# Designing a nanobody against a DUF3263 protein

The target is a DUF3263 domain-containing protein from Ilumatobacteraceae.

Target sequence: MLSERHAAMLDFERSWWSNEEPRDQVVRARFQCSPEEYHAELAAVLADPDALGHDPLVVRRLKRLRLRARKLRIDRDATAGSGDTGPA

Starting nanobody, numbered sequentially rather than by an antibody scheme: QVQLVESGGGLVQAGGSLRLSCAASGSILLILKMGWYRQAPGKERELVAAINIDGITKYADSVKGRFTISRDNAKNTVYLQMNSLKPEDTAVYYCNFDALTSVPGGIYVRDYWGKGTPVTVSS

The predicted pose of the binder on its target:
């Protein structure tokens, strides 16, 4: 079962767009952690199978955005010459 | 690393217009939100306008109909067109990006802030 804290994190992610305060300020005040710590914990929440049951729309959206960012990172690393694409 | 570079602030008479811009330089993977906040002396920082990754906008009630936020995704740039300016709009304006960023250990949401650009609207 998802903890109250982890459920509150998903509820925040669902509504944060409509929040007038900056995201970093809300994370520090509401969750008492740094933005980096919050994001690492959010990644753990998304890996929890109970998260999908709590809010399937926000979980699927966040997973899609993280996947999209991973693909962009892979493309960036490939153009930086880390593979066999350099001079032949 | 990532820098936000603001331009377009200054002194203008009431009723006038200014256009602010803010461009991100450096390595950003995916921008989730771009926005403008402002802070007048003795007041709390407040949201002025925001635009999300889907192009949906939000405005403070005090600026609706006068200000327009827009973005250029190819340039990682956000704009704020400020029309019908009032003395009450006098503040330092800050741009803010929320973005997924690659760091050691993973991909994290990072918040980036500009240094602020002063806007003064004289009566």
């Amino acid at each position: 079962m998802l903890s109250e804290r982890h459920a509150a994190m998903l509820d925040f992610e669902r509504s944060w767009w409509s929040n007038e305060e900056p995201r970093d300020q809300v994370v520090r005040a509401r969750f008492q952690c740094s933005p980096e710590e919050y994001h690492a914990e959010l990644a753990a929440v998304l890996a929890d199978p109970d998260a999908l049951g709590h809010d399937p729309l926000v979980v699927r959206r966040l997973k899609r955005l993280r996947l999209r960012a991973r693909k962009l990172r892979i493309d960036r690393d490939a153009t930086a010459g880390s593979g066999d694409t350099g001079p032949a | 690393q990532v820098q936000l570079v603001e331009s377009g602030g200054g002194l203008v008479q009431a009723g006038g217009s200014l256009r602010l811009s803010c461009a991100a330089s450096g390595s950003i993977l995916l921008i989730l939100k771009m926005g403008w906040y402002r802070q007048a002396p003795g007041k709390e920082r407040e949201l002025v306008a925001a635009i999300n990754i889907d192009g949906i906008t939000k405005y403070a009630d005090s600026v609706k109909g006068r200000f327009t936020i827009s973005r250029d995704n190819a340039k990682n740039t956000v704009y704020l067109q400020m029309n019908s300016l009032k003395p009450e709009d006098t503040a330092v304006y800050y741009c803010n990006f929320d973005a997924l960023t690659s760091v050691p250990g993973g991909i994290y949401v990072r918040d980036y802030w500009g240094k602020g650009t002063p806007v003064t609207v004289s009566s």

All structures here are computed, as is every verdict on whether a mutation helps, harms or preserves binding; nothing was measured.

## The target's arginine-rich helix

Binder Leu30 in CDR1 rests against target Arg68 and Leu72, and binder Ile107 in CDR3 against target Ala69, Arg70 and Arg73. After mutating leucine 30 to aspartate and isoleucine 107 to lysine, does predicted binding go down?

Yes, sharply, and the mutant cannot be placed reliably on the target. Charges probably suit these greasy contacts poorly, though either mutation could be responsible.

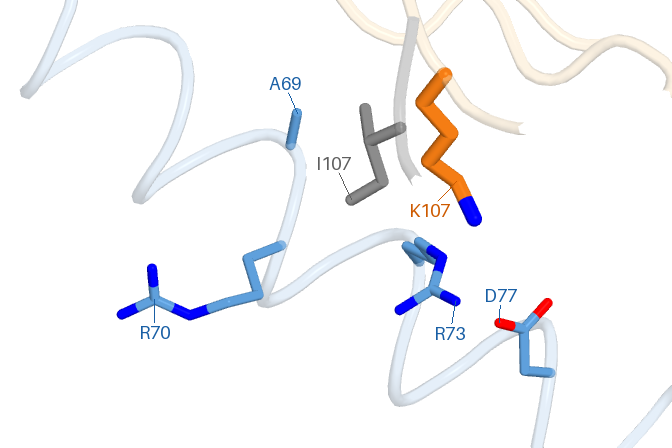
Isoleucine 107 to lysine near target Ala69, Arg70 and Arg73, with the old side chain gray, the new one orange and the target blue. Dashes in these pictures mark polar contacts in a single prediction; a bond that most other predictions lack is treated as absent in the text.

Binder Ser102 in CDR3 hydrogen-bonds to target Arg73. What is the best estimate for serine 102 to arginine: stronger, weaker or preserved binding?

Weaker, by this estimate. The hydrogen bond gives way to two neighboring positive charges, which likely repel, and binder Ile107 loses touch with target Ala69 and Arg73.

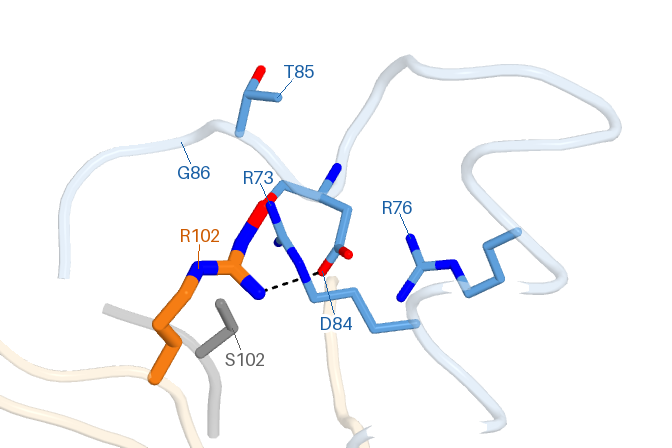
Serine 102 to arginine near target Arg73 and Arg76.

Binder Ile56 in CDR2 lies against target Trp17, while binder Ser102 bonds to target Arg73. Does combining isoleucine 56 to serine with serine 102 to arginine make a weaker or stronger partner?

Weaker, the prediction suggests, and no dependable pose emerges. Serine would cover less of the tryptophan, but the arginine was already unfavorable alone, so the cost at position 56 is unknown.

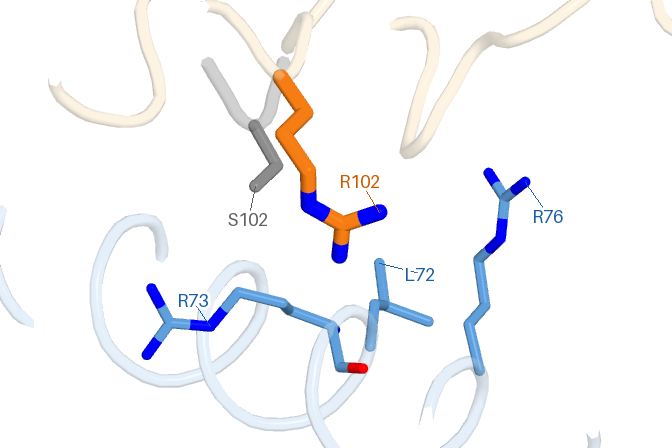
Serine 102 to arginine near target Leu72, Arg73 and Arg76.

## The target's tryptophan pair and the CDR3 contacts

Binder Lys33 in CDR1 leans on target Trp16. Is lysine 33 to arginine predicted to strengthen or weaken binding?

It is predicted to strengthen it, and this mutant becomes the running best. Arg33 touches both target Trp16 and Trp17 and hydrogen-bonds to the backbone of target Trp17 and Asn19. Its flat guanidinium group keeps lysine's charge while offering more hydrogen-bond donors and a broad face for aromatic rings, which plausibly explains the gain.

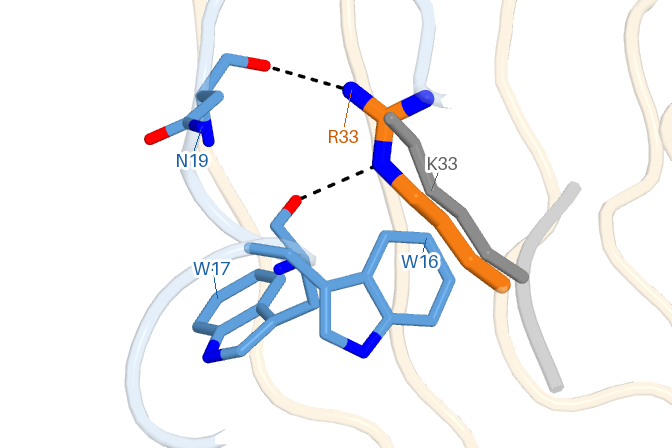
Lysine 33 to arginine near target Trp16, Trp17 and Asn19.

With binder Arg33 in place, Ser102 still bonds to target Arg73. Might serine 102 to arginine be expected to bind more poorly here?

Yes, much poorer binding is expected. Arg102 forms a salt bridge with target Asp77, but the bond to target Arg73 disappears, as does binder Ile107's contact with target Arg70. The salt bridge apparently cannot pay for the disturbance.

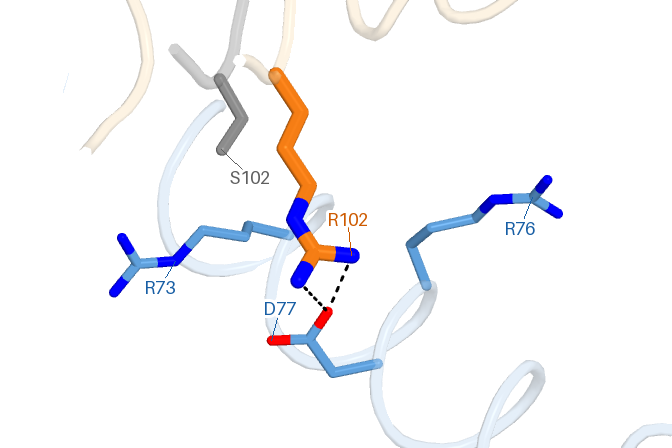
Serine 102 to arginine near target Arg73, Arg76 and Asp77.

In CDR3, binder Asp98 touches target Trp16, and binder Ser102 bonds to target Arg73. Will aspartate 98 to tryptophan with serine 102 to tryptophan bind worse in the model?

Yes, far worse. Trp98 meets target Trp16 and Arg23, and Trp102 meets target Arg73 without the hydrogen bond. Binder Ile107 shifts from target Arg70 and Arg73 toward Arg66, suggesting that one or both rings displace the loop.

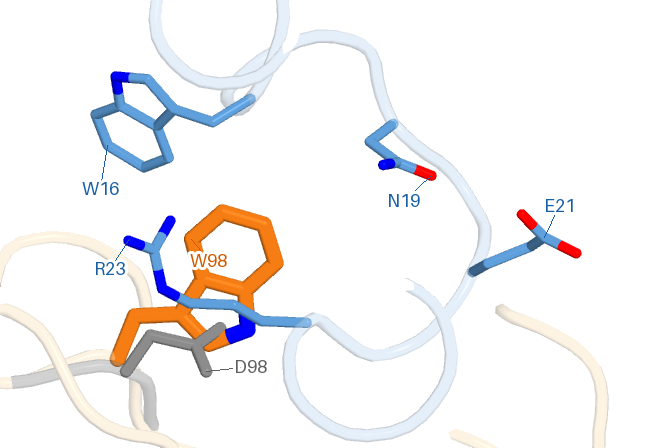
Aspartate 98 to tryptophan near target Trp16 and Arg23.

Binder Asp98 adjoins target Trp16. Binder Asp111, also in CDR3, hydrogen-bonds to the backbone of target Asp24 and sits near its negative side chain. After aspartate 98 to asparagine and aspartate 111 to serine, does predicted binding fall?

No, it rises, and both mutations join the running best. Asn98 contacts target Trp16 and Arg23. Ser111 gives up the backbone bond but stays against target Asp24, which gains a hydrogen bond from binder framework Trp113. Relief of charge repulsion is a likely reason, though neither mutation is tested alone.

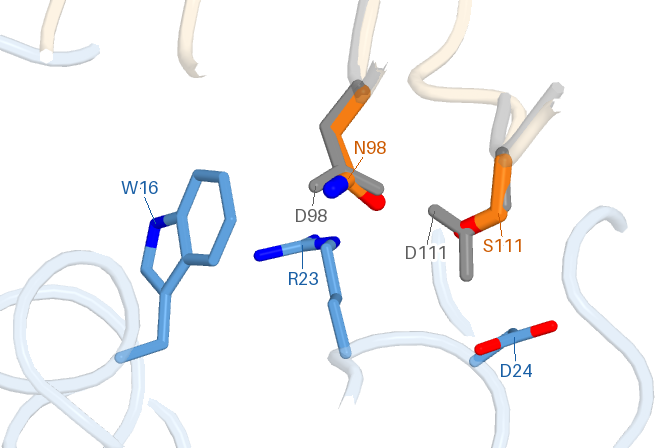
Aspartate 111 to serine and aspartate 98 to asparagine near target Trp16, Arg23 and Asp24.

## Side-chain shape in the CDR loops

Binder Leu32 in CDR1 spans target Trp16 and Leu65, and binder Ile107 lies along target Ala69, Arg70 and Arg73. Do leucine 32 to phenylalanine and isoleucine 107 to tryptophan strengthen, weaken or preserve estimated binding?

They weaken it greatly, by this estimate. Phe32 keeps both partners, but Trp107 trades target Arg70 and Arg73 for Arg66, and binder Leu100 leaves target Leu65. The aromatic pair may be too bulky to settle against the helix.

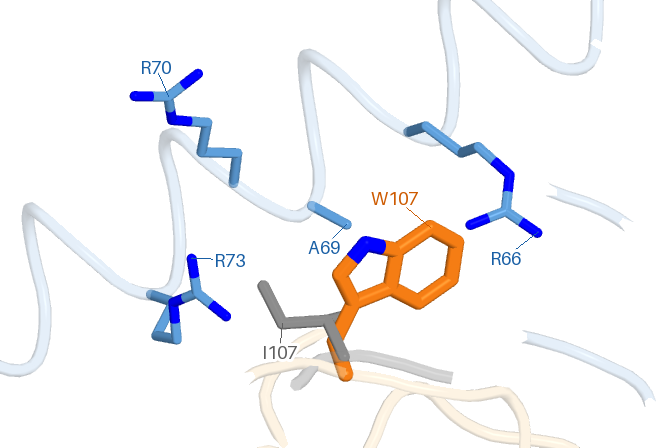
Isoleucine 107 to tryptophan near target Arg66, Ala69, Arg70 and Arg73.

Binder Ile53 in CDR2 only grazes target Arg61, Leu65 and Arg68, while binder Val109 in CDR3 rests on target Arg23. Is the mutant with isoleucine 53 to leucine and valine 109 to leucine a weaker or stronger partner?

Apparently neither, in the model, so the running best stands. Leu53 remains marginal and Leu109 keeps target Arg23. Binder Arg110 gains a salt bridge to target Glu36 and binder Leu29 loses target Ala69, with no evident net effect.

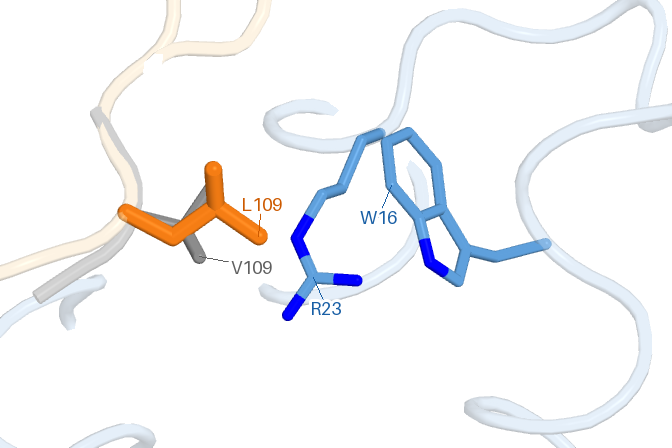
Valine 109 to leucine near target Trp16 and Arg23.

Binder Leu32 bridges target Trp16 and Leu65, and binder Ser111 touches target Asp24. Are leucine 32 to isoleucine and serine 111 to tyrosine predicted to strengthen or weaken binding?

They are predicted to weaken it considerably. Tyr111 extends to target Pro35, but Ile32 loses target Leu65 and scarcely reaches Trp16. Isoleucine branches closer to the backbone than leucine and may fit less well, although the tyrosine could share the blame.

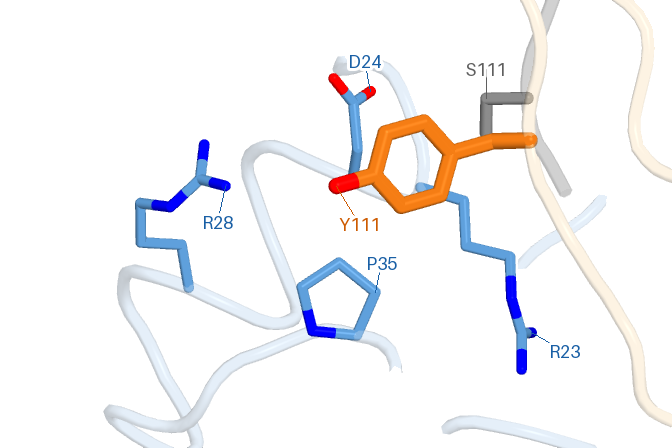
Serine 111 to tyrosine near target Arg23, Asp24 and Pro35.

In the running best, binder Ser102 now only brushes target Arg73. Might serine 102 to arginine be expected to bind more poorly in this setting?

Yes, poorer binding is expected. Arg102 bridges to target Asp77 but also brings its charge close to target Arg73. With no serine hydrogen bond to lose, the arginine's own charge or size seems the likely problem.

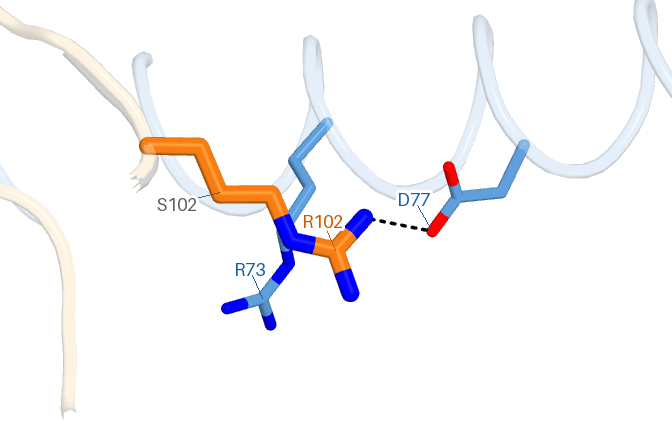
Serine 102 to arginine near target Arg73 and Asp77.

Binder Tyr108 in CDR3 covers target Pro35, Glu36 and His39, and binder Ser111 adjoins target Asp24. Will tyrosine 108 to tryptophan with serine 111 to histidine bind worse in the model?

Yes, far worse. Trp108 retains only target His39, while His111 touches target Asp24 and Pro35. Two enlarged side chains may be competing for the space around that proline.

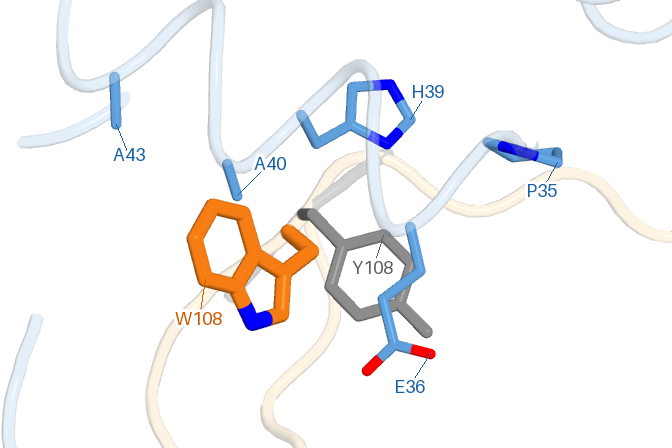
Tyrosine 108 to tryptophan near target Pro35, Glu36 and His39.

Binder Leu30 contacts target Arg68 and Leu72, and binder Ile107 contacts target Ala69, Arg70 and Arg73. After leucine 30 to asparagine and isoleucine 107 to valine, does predicted binding go down?

Yes, it drops. Asn30 makes only glancing contact, and Val107 moves to target Arg66, gaining a backbone hydrogen bond but leaving its former partners. Binder Leu29 also loses target Ala69 and Arg73. Reduced nonpolar coverage of the helix is the probable cost.

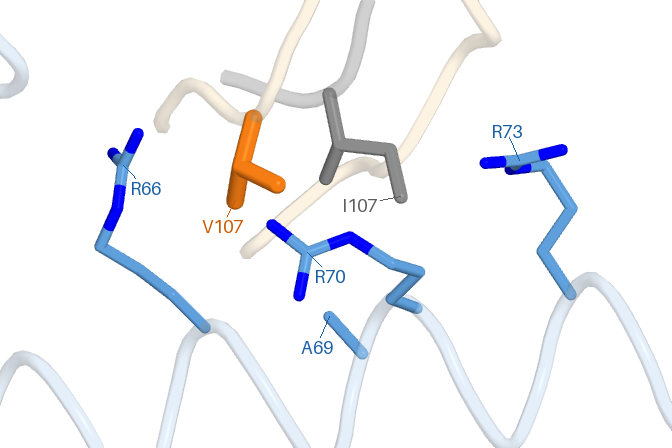
Isoleucine 107 to valine near target Arg66, Ala69, Arg70 and Arg73.

Binder Gly26 in CDR1 has no lasting contact with the target, whereas binder Ser111 sits against target Asp24. Would glycine 26 to asparagine with serine 111 to arginine strengthen, weaken or preserve binding?

It weakens it severely, by the computed estimate, leaving no trustworthy pose and so no contacts to explain why. Arginine might seem a natural match for an aspartate, but it may lack room here, or CDR1 may need the glycine's flexibility.

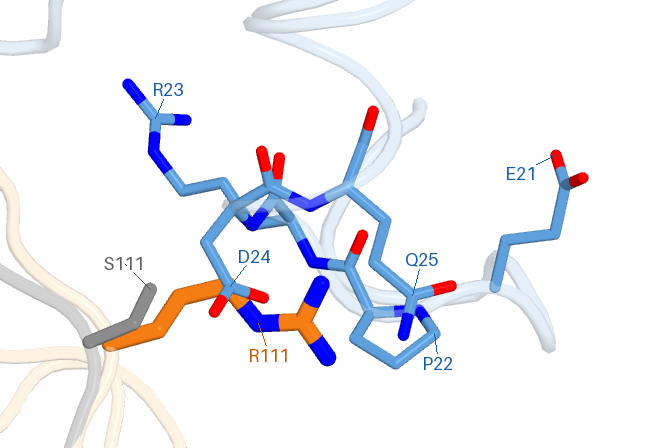
Serine 111 to arginine, overlaid on the running best's pose, near target Pro22, Arg23 and Asp24.

Binder Leu32 meets target Trp16 and Leu65, and binder Val109 meets target Arg23. Do leucine 32 to valine and valine 109 to isoleucine make a weaker or stronger partner?

Weaker, it appears from the model. Both positions keep their partners, and the loss of binder Leu29's contact with target Ala69 also occurred in the neutral mutant. The contacts therefore leave this result unexplained.

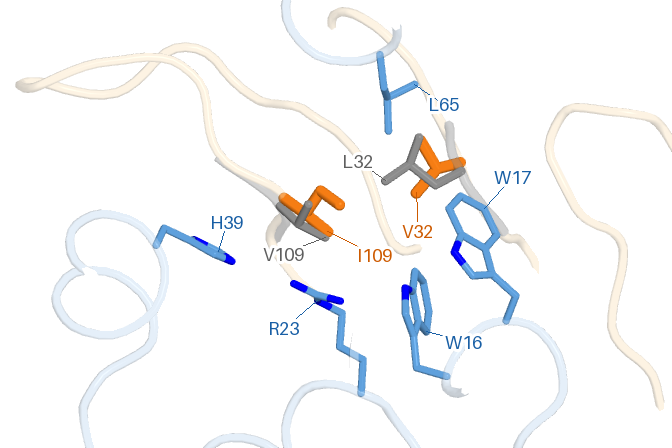
Leucine 32 to valine and valine 109 to isoleucine near target Trp16, Arg23 and Leu65.

## The helical faces around target Arg73 and His39

Binder Leu29 in CDR1 nestles against target Ala69, Leu72 and Arg73. Is leucine 29 to isoleucine predicted to strengthen or weaken binding?

It is predicted to weaken it. Ile29 keeps the same neighbors, but binder Leu100 loses target Leu65 and binder Ile107 loses target Arg70. Moving a branch point may be enough to alter how the nanobody sits on the helix.

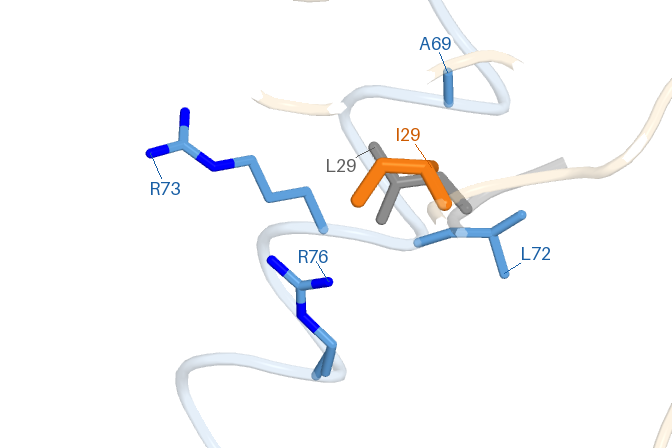
Leucine 29 to isoleucine near target Ala69, Leu72 and Arg73.

Binder Ser102 skims target Arg73, and binder Ile107 lies on target Ala69, Arg70 and Arg73. Might serine 102 to threonine with isoleucine 107 to valine be expected to bind more poorly?

Yes, poorer binding is expected. Thr102 touches target Ala69 and Arg73, but Val107 settles by target Arg66 and Ala69, and binder Leu29 slips toward target Arg76. Both valine 107 mutants shift toward target Arg66, hinting that isoleucine's extra carbon helps hold the loop in register.

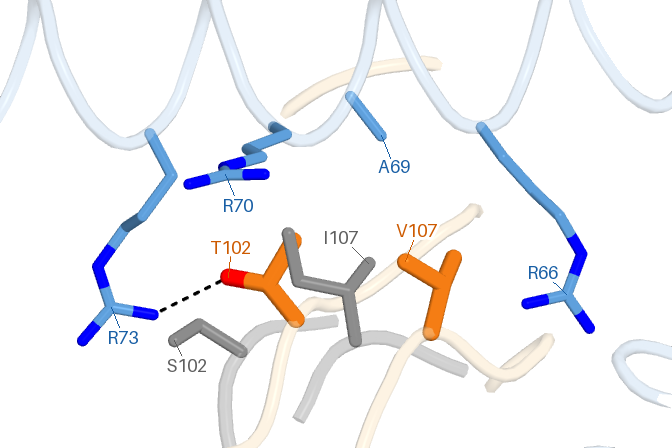
Isoleucine 107 to valine and serine 102 to threonine near target Arg66, Ala69, Arg70 and Arg73.

In CDR3, binder Gly106 lightly touches target Arg73, and binder Tyr108 covers target Pro35, Glu36 and His39. Will glycine 106 to proline with tyrosine 108 to leucine bind worse in the model?

No, better, and both mutations are kept. Pro106 makes no persistent target contact, Leu108 preserves the tyrosine's partners, and binder Ser27 gains a hydrogen bond to target Arg76. Proline may stiffen the loop, or leucine may fit more snugly; their contributions cannot be separated.

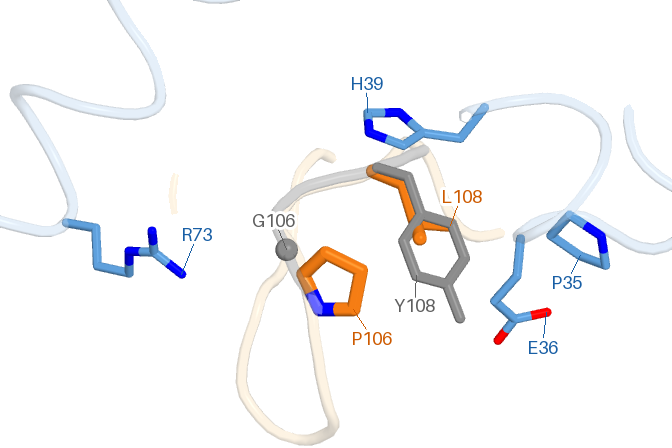
Tyrosine 108 to leucine and glycine 106 to proline near target Pro35, Glu36, His39 and Arg73.

## The whole interface

This mutant is the best overall, with a confidently modelled interface and far better predicted binding than the start. It carries Arg33, Asn98, Pro106, Leu108 and Ser111.

Final sequence: QVQLVESGGGLVQAGGSLRLSCAASGSILLILRMGWYRQAPGKERELVAAINIDGITKYADSVKGRFTISRDNAKNTVYLQMNSLKPEDTAVYYCNFNALTSVPGPILVRSYWGKGTPVTVSS

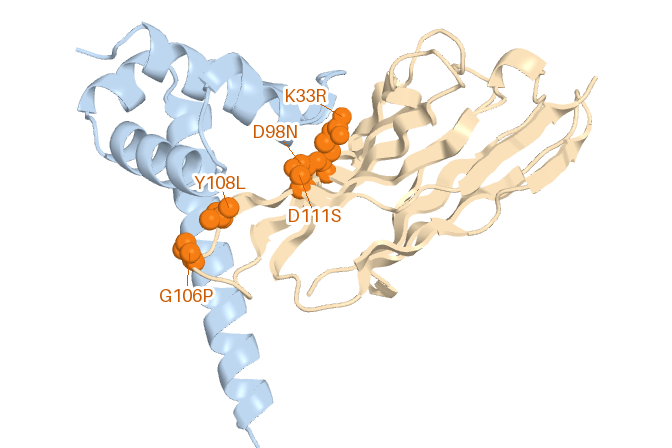
The final complex, with the target pale blue, the binder pale orange and side chains that differ from the start as orange spheres.

At target Trp16 and Trp17, the predictions favor binder Arg33, which touches both rings and bonds to the nearby backbone. It is the only improvement traced to a single mutation. Binder Leu32, Asn52, Ile56 and Asn98 surround the same patch.

Along the target helix from Leu65 to Arg73, they favor medium-sized aliphatic side chains: binder Leu29, Leu30, Leu32, Leu100 and Ile107. Every mutant altering position 29, 30, 32 or 107 fares worse, though most carry a second mutation. Binder position 102 seems best left as serine, since arginine is disfavored even when it reaches target Asp77.

Near target Asp24, the predictions favor small, neutral binder Ser111, introduced together with Asn98, while framework Tyr37 and Trp113 flank target Pro22. Against target Pro35, Glu36 and His39, they favor binder Leu108 together with Pro106. They discourage large side chains at binder position 111, and added tryptophans in CDR3 wherever these were tried.